User: The surface in question is a mostly helical patch, with an adjoining loop, on a Streptococcus sensor histidine kinase. A nanobody covers it.

The target sequence is: TEIYYINPSLLIRAIQNILTNALEYADKQNPKIKIRVEQEGKELKIGIWNNGSEFPEEVLNNFGKLFYRMDKARSVKEQHYGIGLSFVCRVAKLHKGRVELRNRDEGAEVLITVKCIKS

The starting nanobody is: QVQLVESGGGLVQPRGSLRLSCAASGFTFSNFLLSWYRQAPGKEREMVSTIDDILPEINYSDSVKGRFTISRDNAKNTVYLHMNSLKPEDTAVYYCNAEDSYKGPWGQGTQVTVSS

In silico complex, binder last:
Amino acid sequence: TEIYYINPSLLIRAIQNILTNALEYADKQNPKIKIRVEQEGKELKIGIWNNGSEFPEEVLNNFGKLFYRMDKARSVKEQHYGIGLSFVCRVAKLHKGRVELRNRDEGAEVLITVKCIKS
Amino acid sequence: QVQLVESGGGLVQPRGSLRLSCAASGFTFSNFLLSWYRQAPGKEREMVSTIDDILPEINYSDSVKGRFTISRDNAKNTVYLHMNSLKPEDTAVYYCNAEDSYKGPWGQGTQVTVSS
Repeated sequence: TEIYYINPSLLIRAIQNILTNALEYADKQNPKIKIRVEQEGKELKIGIWNNGSEFPEEVLNNFGKLFYRMDKARSVKEQHYGIGLSFVCRVAKLHKGRVELRNRDEGAEVLITVKCIKS
Repeated sequence: QVQLVESGGGLVQPRGSLRLSCAASGFTFSNFLLSWYRQAPGKEREMVSTIDDILPEINYSDSVKGRFTISRDNAKNTVYLHMNSLKPEDTAVYYCNAEDSYKGPWGQGTQVTVSS
């Protein structure tokens, strides 16, 4: 039987990175950000959605690749790709979870799932 | 003040070795993803190697695999790049970077020149 620990400082920093990206790429004239927090059994799911910009298909297809993120983050060709998400993925993996990117409702969503306390 | 300072560059013969260092001041490296990049004249900056404190992961670009080794010393707040079997195409300014957020700091760079 295992007990899962959440490192609160790392999780907070991951959420901050996602929020920073959402704020940066939301619609400049009418920004909207939606945050959802759900617990399903032993999983905590946090979703952050912004309007305005969607993830480019290259980002969705290459999500989590370290070299792609860094290369694209240093070019001015595309928004949202790679910036801060490597850290988010590393925190999710540490907590036996995952990160998912989705384009929906004319916006972009980052969903981080972590394993939390075993009851 | 947050700073990264690279050192250890210089002129070296082909198949020679160099060790680059990057020291941090104003913050500590724990939980940062540490990276080395390089930029040759007329080319875009490219990733060379990364080392992660959160996960036991080390990555290298294909062009340096088997020749370069990245390491970190958290007590000295320093990351290293040990470069072996150097080639003329390794000539570049080498930069370190620390990332835990969108806008992590960069160093000023150190020149590595591999002569023929």

How should I read the comparisons?

Model: All structures and changes in binding are computed, and none is measured. Each variant is built on the current lead, initially the starting nanobody, and compared with it. Substitutions are always in the binder, and numbering is sequential along each chain rather than by an antibody scheme.

User: What do Phe32→Tyr in CDR1, Leu55→Gly in CDR2, and Ser101→Phe and Tyr102→Pro in CDR3 do together? On the target, Phe32 grazes Arg90, Leu55 packs against Arg90, Lys93 and Leu94, Ser101 brushes Asn17, and Tyr102 rests on Ile83.

Model: Predicted affinity decreases, and no reliable pose emerges. Glycine and proline remove packing surface and alter loop flexibility, which may contribute, but no single substitution can be blamed.

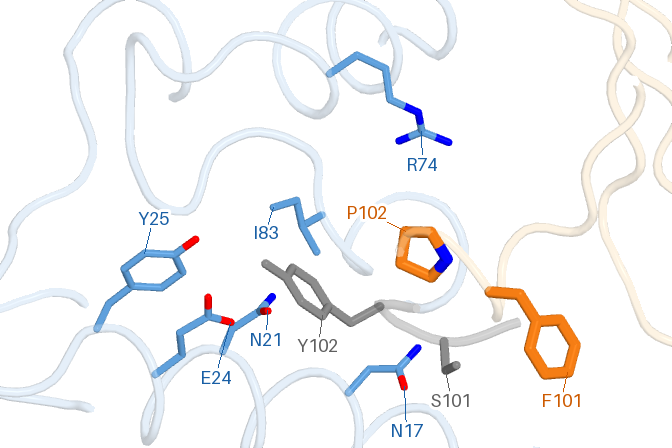
Tyr102→Pro and Ser101→Phe are overlaid on the starting pose near target Asn17, Glu24 and Ile83, with old side chains gray, new ones orange and target residues blue. These views use one predicted model apiece and draw its polar contacts as dashes; the text follows the consensus of the predictions, so the two can differ.

User: And Tyr102→Ile alone, replacing the ring on target Ile83?

Model: The predicted effect is about neutral, so the lead stays. The pose shifts and Ile102 finds no lasting contact, suggesting that the ring is dispensable here.

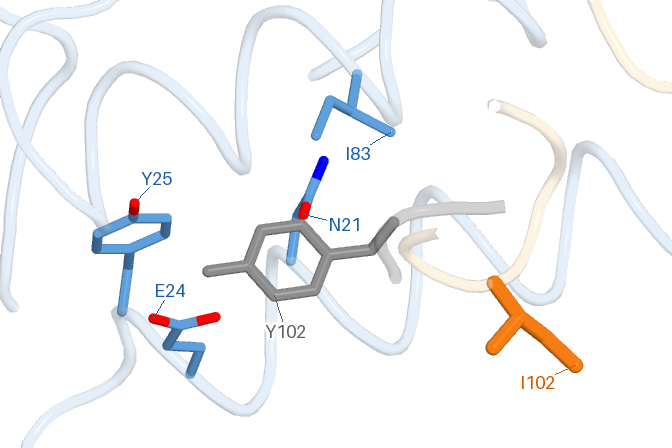
Tyr102→Ile is shown with target Asn21, Glu24, Tyr25 and Ile83.

User: Take Asn31→Leu, Leu33→Glu, Asp100→Tyr and Tyr102→Lys. Asn31 skims target Leu10, Arg13, Phe87 and Arg90. Leu33 packs against Arg90, Asp100 forms a salt bridge with Arg13 and a backbone hydrogen bond to Asn17, and Tyr102 meets Ile83.

Model: This variant is expected to be a weaker binder, and its placement is uncertain. Losing the charge that pairs with target Arg13 is one possible cause.

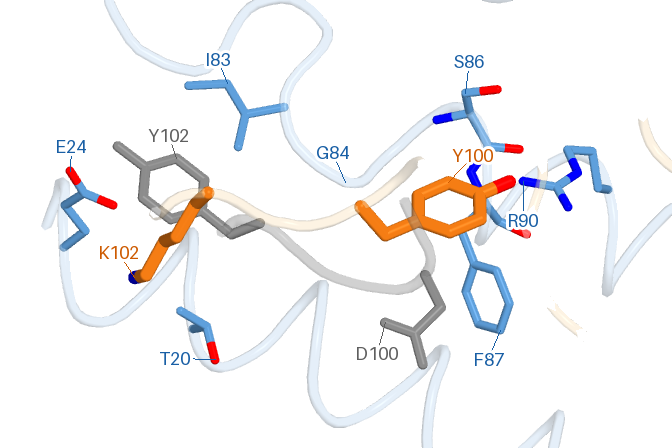
Tyr102→Lys and Asp100→Tyr are overlaid on the starting pose near target Ile83, Ser86 and Phe87.

User: What about Ser30→Ile, Glu57→Arg, Ser101→Asp and Gly104→Asn? Ser30 and Gly104 have no stable contacts, Glu57 pairs with target Lys93, and Ser101 brushes Asn17.

Model: The predicted effect is positive, and this becomes the current lead. In a shifted pose, Asp101 hydrogen-bonds to target Asn17 and the backbone of Ser86, Phe87 and Val88, while packing against Asn17, Gly84, Leu85 and Phe87. A carboxylate suits backbone NH groups at the start of a helix, a plausible source of the gain, though the substitutions are not separated here.

Arg57 forms a salt bridge with target Asp71, Asn104 grazes Gln79, and Ile30 remains free. The binder also gains hydrogen bonds from Asn97 to target Gln79 and from Tyr102 to Asn17, while Leu55 leaves Arg90.

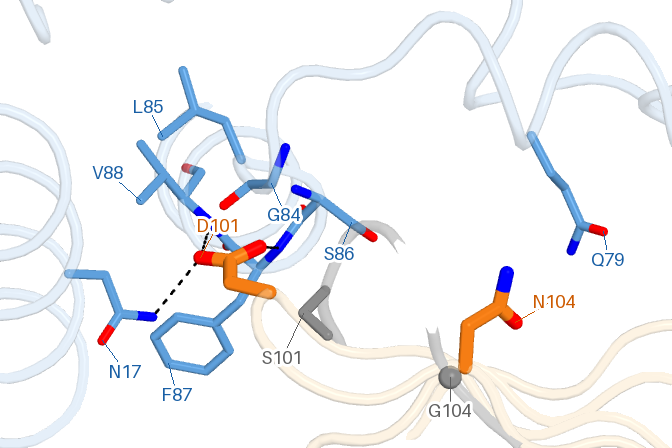
Ser101→Asp and Gly104→Asn are shown in the variant's pose with target Asn17, Gln79 and Gly84 through Val88.

User: Suppose that lead receives Phe32→Tyr, Arg57→Glu, Asp101→Phe and Tyr102→Pro. Phe32 grazes target Arg90, Arg57 pairs with Asp71, Asp101 holds Asn17 and the helix backbone, and Tyr102 contacts Asn17 and Thr20.

Model: The combination is computed to be unfavorable. The binder shifts, Tyr32 skims target Arg13 and Arg90, and Glu57 regains Lys93. Phe101 only brushes Ile83, and Pro102 has no steady partner. The lost hydrogen bonds may outweigh the recovered salt bridge.

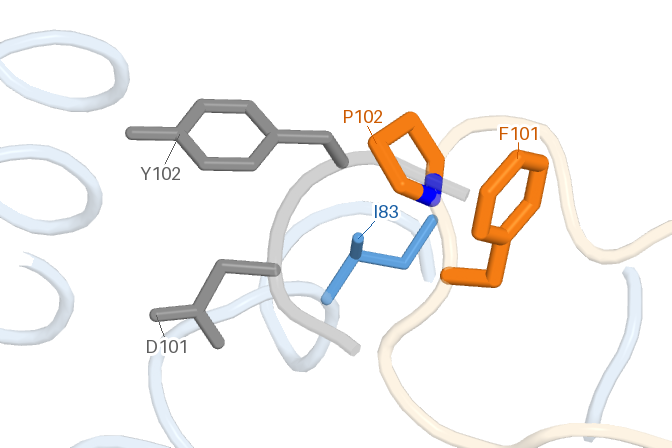
Asp101→Phe and Tyr102→Pro are shown in the variant's pose with target Ile83.

User: How about Phe32→Leu, Asp52→Ser, Asp100→Asn and Tyr102→Lys? Phe32 grazes target Arg90, Asp52 and Asp100 form salt bridges with Arg90 and Arg13 respectively, and Tyr102 contacts Asn17 and Thr20.

Model: Predicted affinity decreases sharply, with no dependable pose. Removing two acids and adding a lysine probably suits this arginine-rich surface poorly.

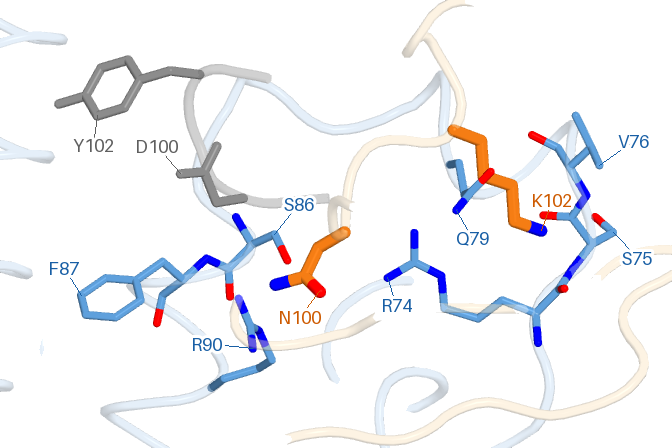
Tyr102→Lys and Asp100→Asn are overlaid on the lead's pose near target Arg74, Gln79, Ser86 and Arg90.

User: What happens with just Asp101→Ser, reverting the residue at target Asn17 and the helix backbone?

Model: A weaker binder is expected, and the pose becomes uncertain. This isolates Asp101 as a contributor in the current lead. Serine, shorter and uncharged, presumably cannot sustain the same hydrogen bonds.

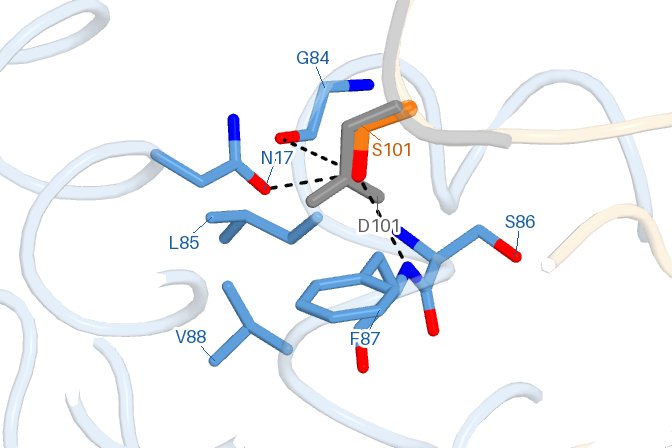
Asp101→Ser is shown with target Asn17 and Gly84 through Val88.

User: Consider Asn31→Gly, Pro56→Asp, Arg57→Glu and Asp101→Phe. Asn31 packs against target Phe87 and bonds through its backbone to Arg90. Pro56 has no regular partner, Arg57 pairs with Asp71, and Asp101 holds its polar site.

Model: The predicted effect is strongly negative, and no trustworthy pose results. Losing Asp101 is a likely factor, although the other substitutions may add to it.

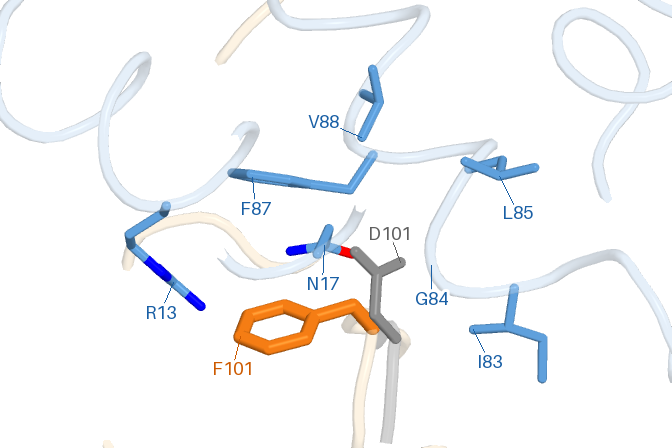
Asp101→Phe is shown with target Arg13, Asn17, Ile83 and Phe87.

User: And Glu99→Gln? This CDR3 glutamate forms a salt bridge with target Arg74 and lies against Ser86.

Model: That single substitution is computed to be highly unfavorable, leaving the placement unresolved. Glutamine keeps nearly the same shape, so the negative charge facing Arg74 appears to be what matters.

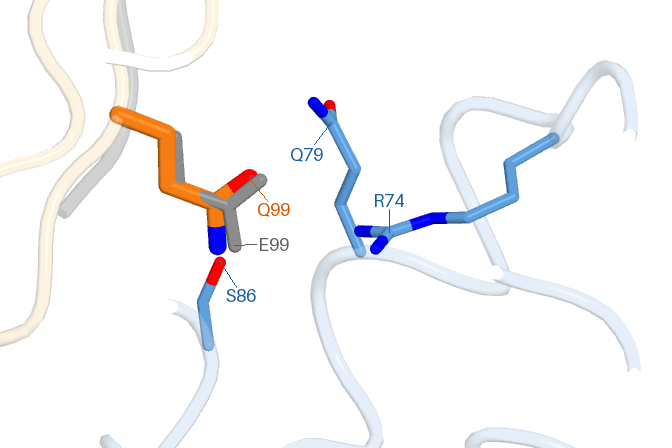
Glu99→Gln is overlaid on the lead's pose with target Arg74, Gln79 and Ser86.

User: What does Asp101→Leu do at the site beside target Asn17 and Phe87?

Model: Predicted affinity decreases greatly, and there is no credible pose. Leucine branches like aspartate but its side chain cannot hydrogen-bond, so filling the space is apparently not enough.

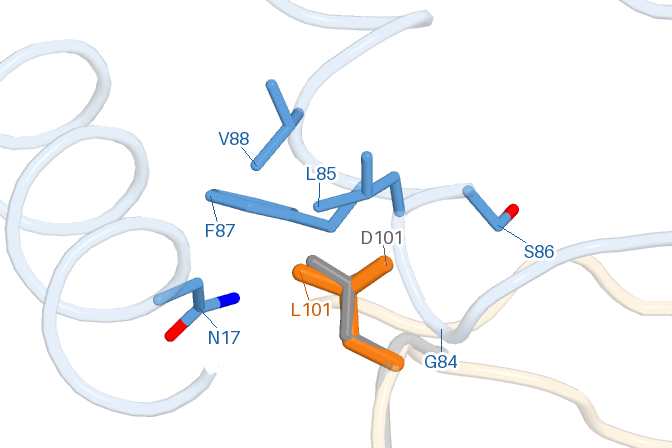
Asp101→Leu is overlaid on the lead's pose with target Asn17 and Gly84 through Val88.

User: Now Arg57→Lys, Asn59→Asp, Glu99→Gln and Asp100→Asn. Arg57 pairs with target Asp71, which Asn59 grazes, while Glu99 and Asp100 pair with Arg74 and Arg13.

Model: This is expected to be a much weaker binder, without a settled pose. Glu99→Gln has a similar predicted effect alone, so little can be inferred about the other three.

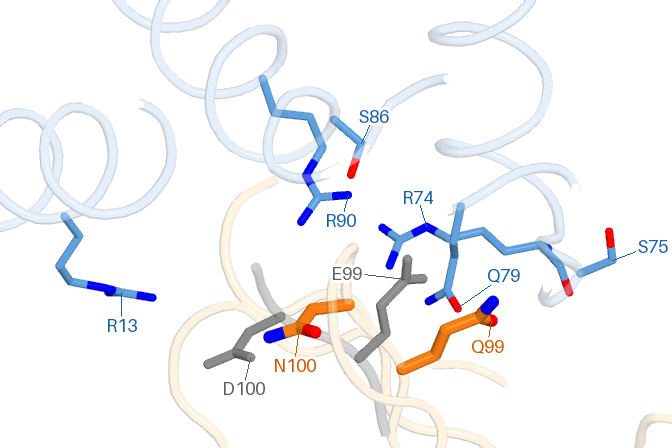
Glu99→Gln and Asp100→Asn are shown with target Arg13, Arg74, Ser86 and Arg90.

User: What of Asp53→Glu, Leu55→Glu, Asp101→Asn and Tyr102→Asp? Asp53 skims target Arg90, Leu55 packs against Lys93 and Leu94, Asp101 holds Asn17 and the helix backbone, and Tyr102 contacts Asn17 and Thr20.

Model: The predicted effect is markedly negative, and the complex is poorly defined. Extra negative charge evidently does not help just anywhere. Neutralizing Asp101 or putting a charge against target Leu94 could each be costly.

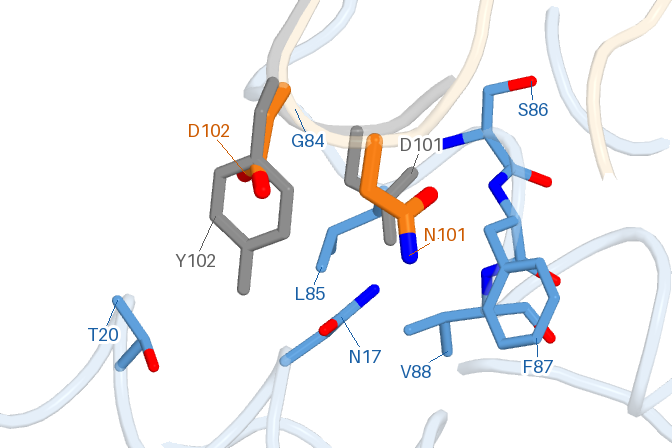
Asp101→Asn and Tyr102→Asp are overlaid on the lead's pose near target Asn17, Thr20, Ser86 and Phe87.

User: How do Pro56→Asp, Arg57→Glu, Tyr102→Trp and Lys103→Ile fare? Pro56 and Lys103 lack steady contacts, Arg57 pairs with target Asp71, and Tyr102 contacts Asn17 and Thr20.

Model: Predicted affinity increases, and all four carry forward into the current lead. The pose shifts, returning Leu55 to target Arg90 while the framework loses contacts with Ala73 and Val76. Trp102 packs against Asn17 and Thr20, Glu57 brushes Lys93, and Asp56 and Ile103 have no stable partners. These contacts do not clearly explain the gain, though a more negative binder may suit this basic patch.

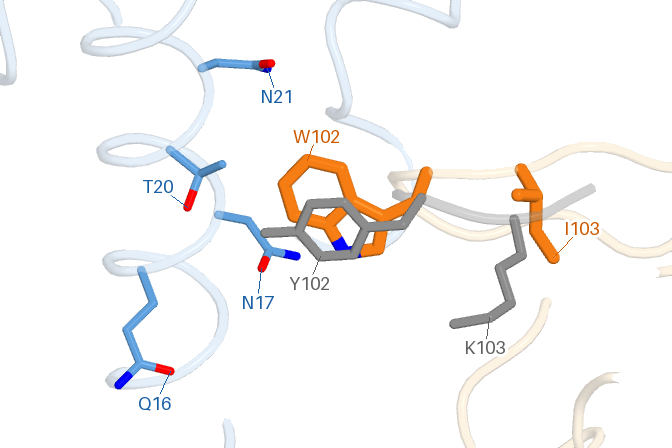
Tyr102→Trp and Lys103→Ile are shown with target Gln16, Asn17, Thr20 and Asn21.

User: What about Ile54→Asn in CDR2, where isoleucine packs against target Phe87 and Arg90?

Model: A far weaker binder is expected, with no convincing pose. A polar amide is probably a poor partner for the phenyl ring and the arginine's hydrocarbon stem.

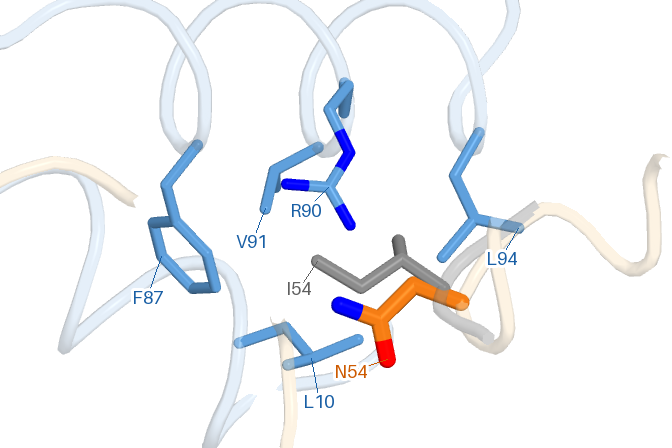
Ile54→Asn is overlaid on the lead's pose with target Leu10, Phe87, Arg90, Val91 and Leu94.

User: Take Leu55→Met, Glu57→Tyr, Asn59→Ser and Asp100→Gly. Leu55 lies against target Arg90, Lys93 and Leu94, Glu57 brushes Lys93, Asn59 is free, and Asp100 grazes Ser86.

Model: The set is computed to be very unfavorable, and the binder cannot be placed reliably. Two acids disappear and glycine may loosen CDR3, but the mostly light original contacts leave the cause unclear.

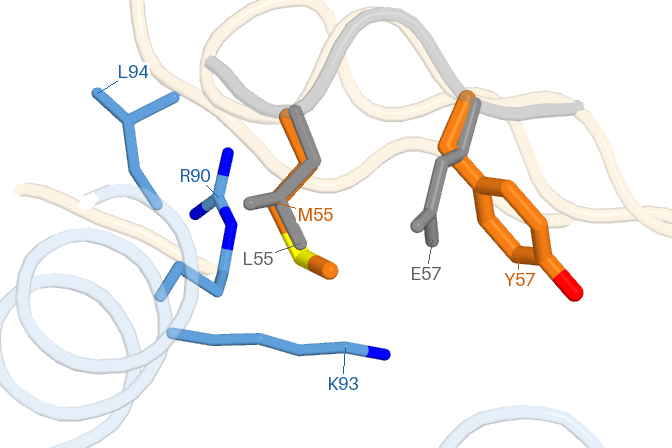
Leu55→Met and Glu57→Tyr are overlaid on the lead's pose with target Arg90, Lys93 and Leu94.

User: And Trp102→Arg, replacing the ring against target Asn17 and Thr20?

Model: The predicted effect is positive, making this the current lead. Arg102 sits near target Arg13, a like charge, so its own contacts do not explain the result. The benefit may be indirect: Ile54 gains packing against target Leu10, and Glu99 meets Ile83 and hydrogen-bonds to Ser86. However, Asn31 loses Phe87, and Asp52's packing and Asp53's salt bridge with Arg90 disappear.

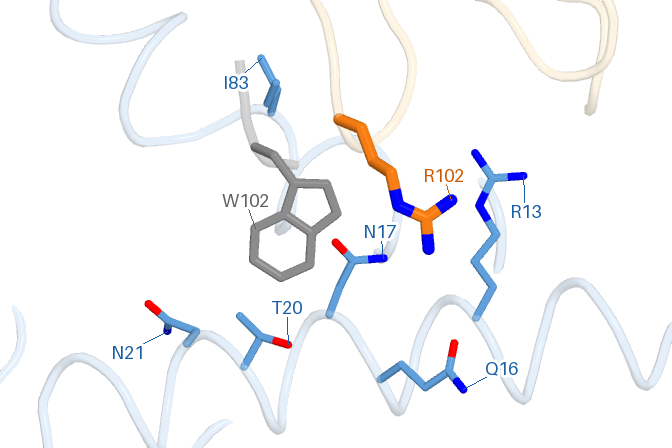
Trp102→Arg is shown with target Arg13, Asn17, Thr20 and Ile83.

User: What does Phe32→Tyr do alone, given that Phe32 only grazes target Arg90?

Model: Predicted affinity is essentially unchanged, and the lead keeps phenylalanine. Tyrosine makes the same glancing contact, so its hydroxyl seems to add little.

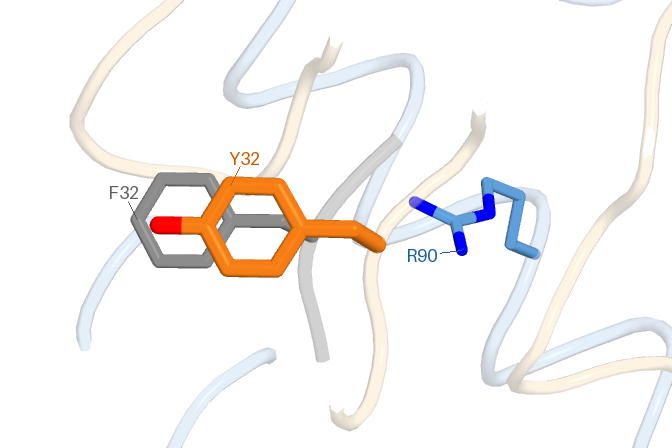
Phe32→Tyr is shown with target Arg90.

User: Consider Thr50→Lys, Ile54→Val, Asp101→Gly and Ile103→Val. Thr50 brushes target Met70, and Ile54 packs against Leu10, Phe87, Arg90 and Leu94. Asp101 now pairs with Arg13, bonds to Asn17 and rests on Phe87, while Ile103 grazes Ile83.

Model: Predicted affinity decreases steeply. Val54 retains only target Arg90, and Gly101 merely skims its surroundings. Lys50 brushes Arg69, and Val103 still grazes Ile83. Shrinking the side chains at 54 and 101 probably weakens two anchors at once, though neither is isolated here.

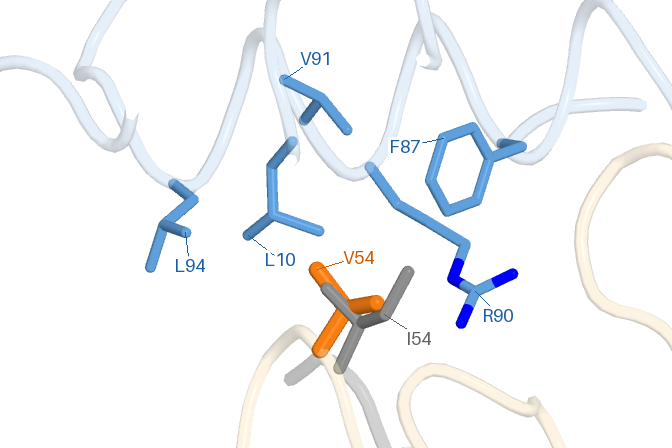
Ile54→Val is shown with target Leu10, Phe87, Arg90, Val91 and Leu94.

User: Which design is best overall?

Model: It is the lead reached with Trp102→Arg, expected to be a much stronger binder than the start, with a confidently modelled interface. It carries Ser30→Ile, Pro56→Asp, Ser101→Asp, Tyr102→Arg, Lys103→Ile and Gly104→Asn, while position 57 is back to glutamate.

Its sequence is: QVQLVESGGGLVQPRGSLRLSCAASGFTFINFLLSWYRQAPGKEREMVSTIDDILDEINYSDSVKGRFTISRDNAKNTVYLHMNSLKPEDTAVYYCNAEDDRINPWGQGTQVTVSS

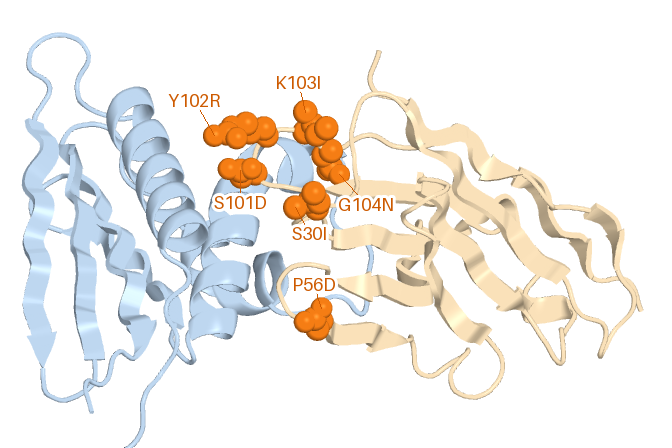
The whole final complex has the target pale blue, the binder pale orange and side chains that differ from the start as orange spheres.

User: What does this target want from a binder?

Model: The predictions favor well-placed acids beside a hydrophobic anchor. Single substitutions best support Glu99, facing target Arg74 and Ser86; Asp101, by Arg13, Asn17 and Phe87; and nonpolar Ile54, against Leu10, Phe87, Arg90 and Leu94.

Binder Asp52, Glu57 and Asp100 add salt bridges to target Arg90, Lys93 and Arg13 respectively. Leu55 extends the packing, and framework Tyr37 and Met47 cover the target loop from Met70 to Ala73, although none of these is tested alone. Position 32 accepts phenylalanine or tyrosine, and arginine is favored over tryptophan at 102 for unclear reasons.

The predictions argue against neutralizing Glu99, replacing Asp101 with a small or hydrophobic residue, and making position 54 polar.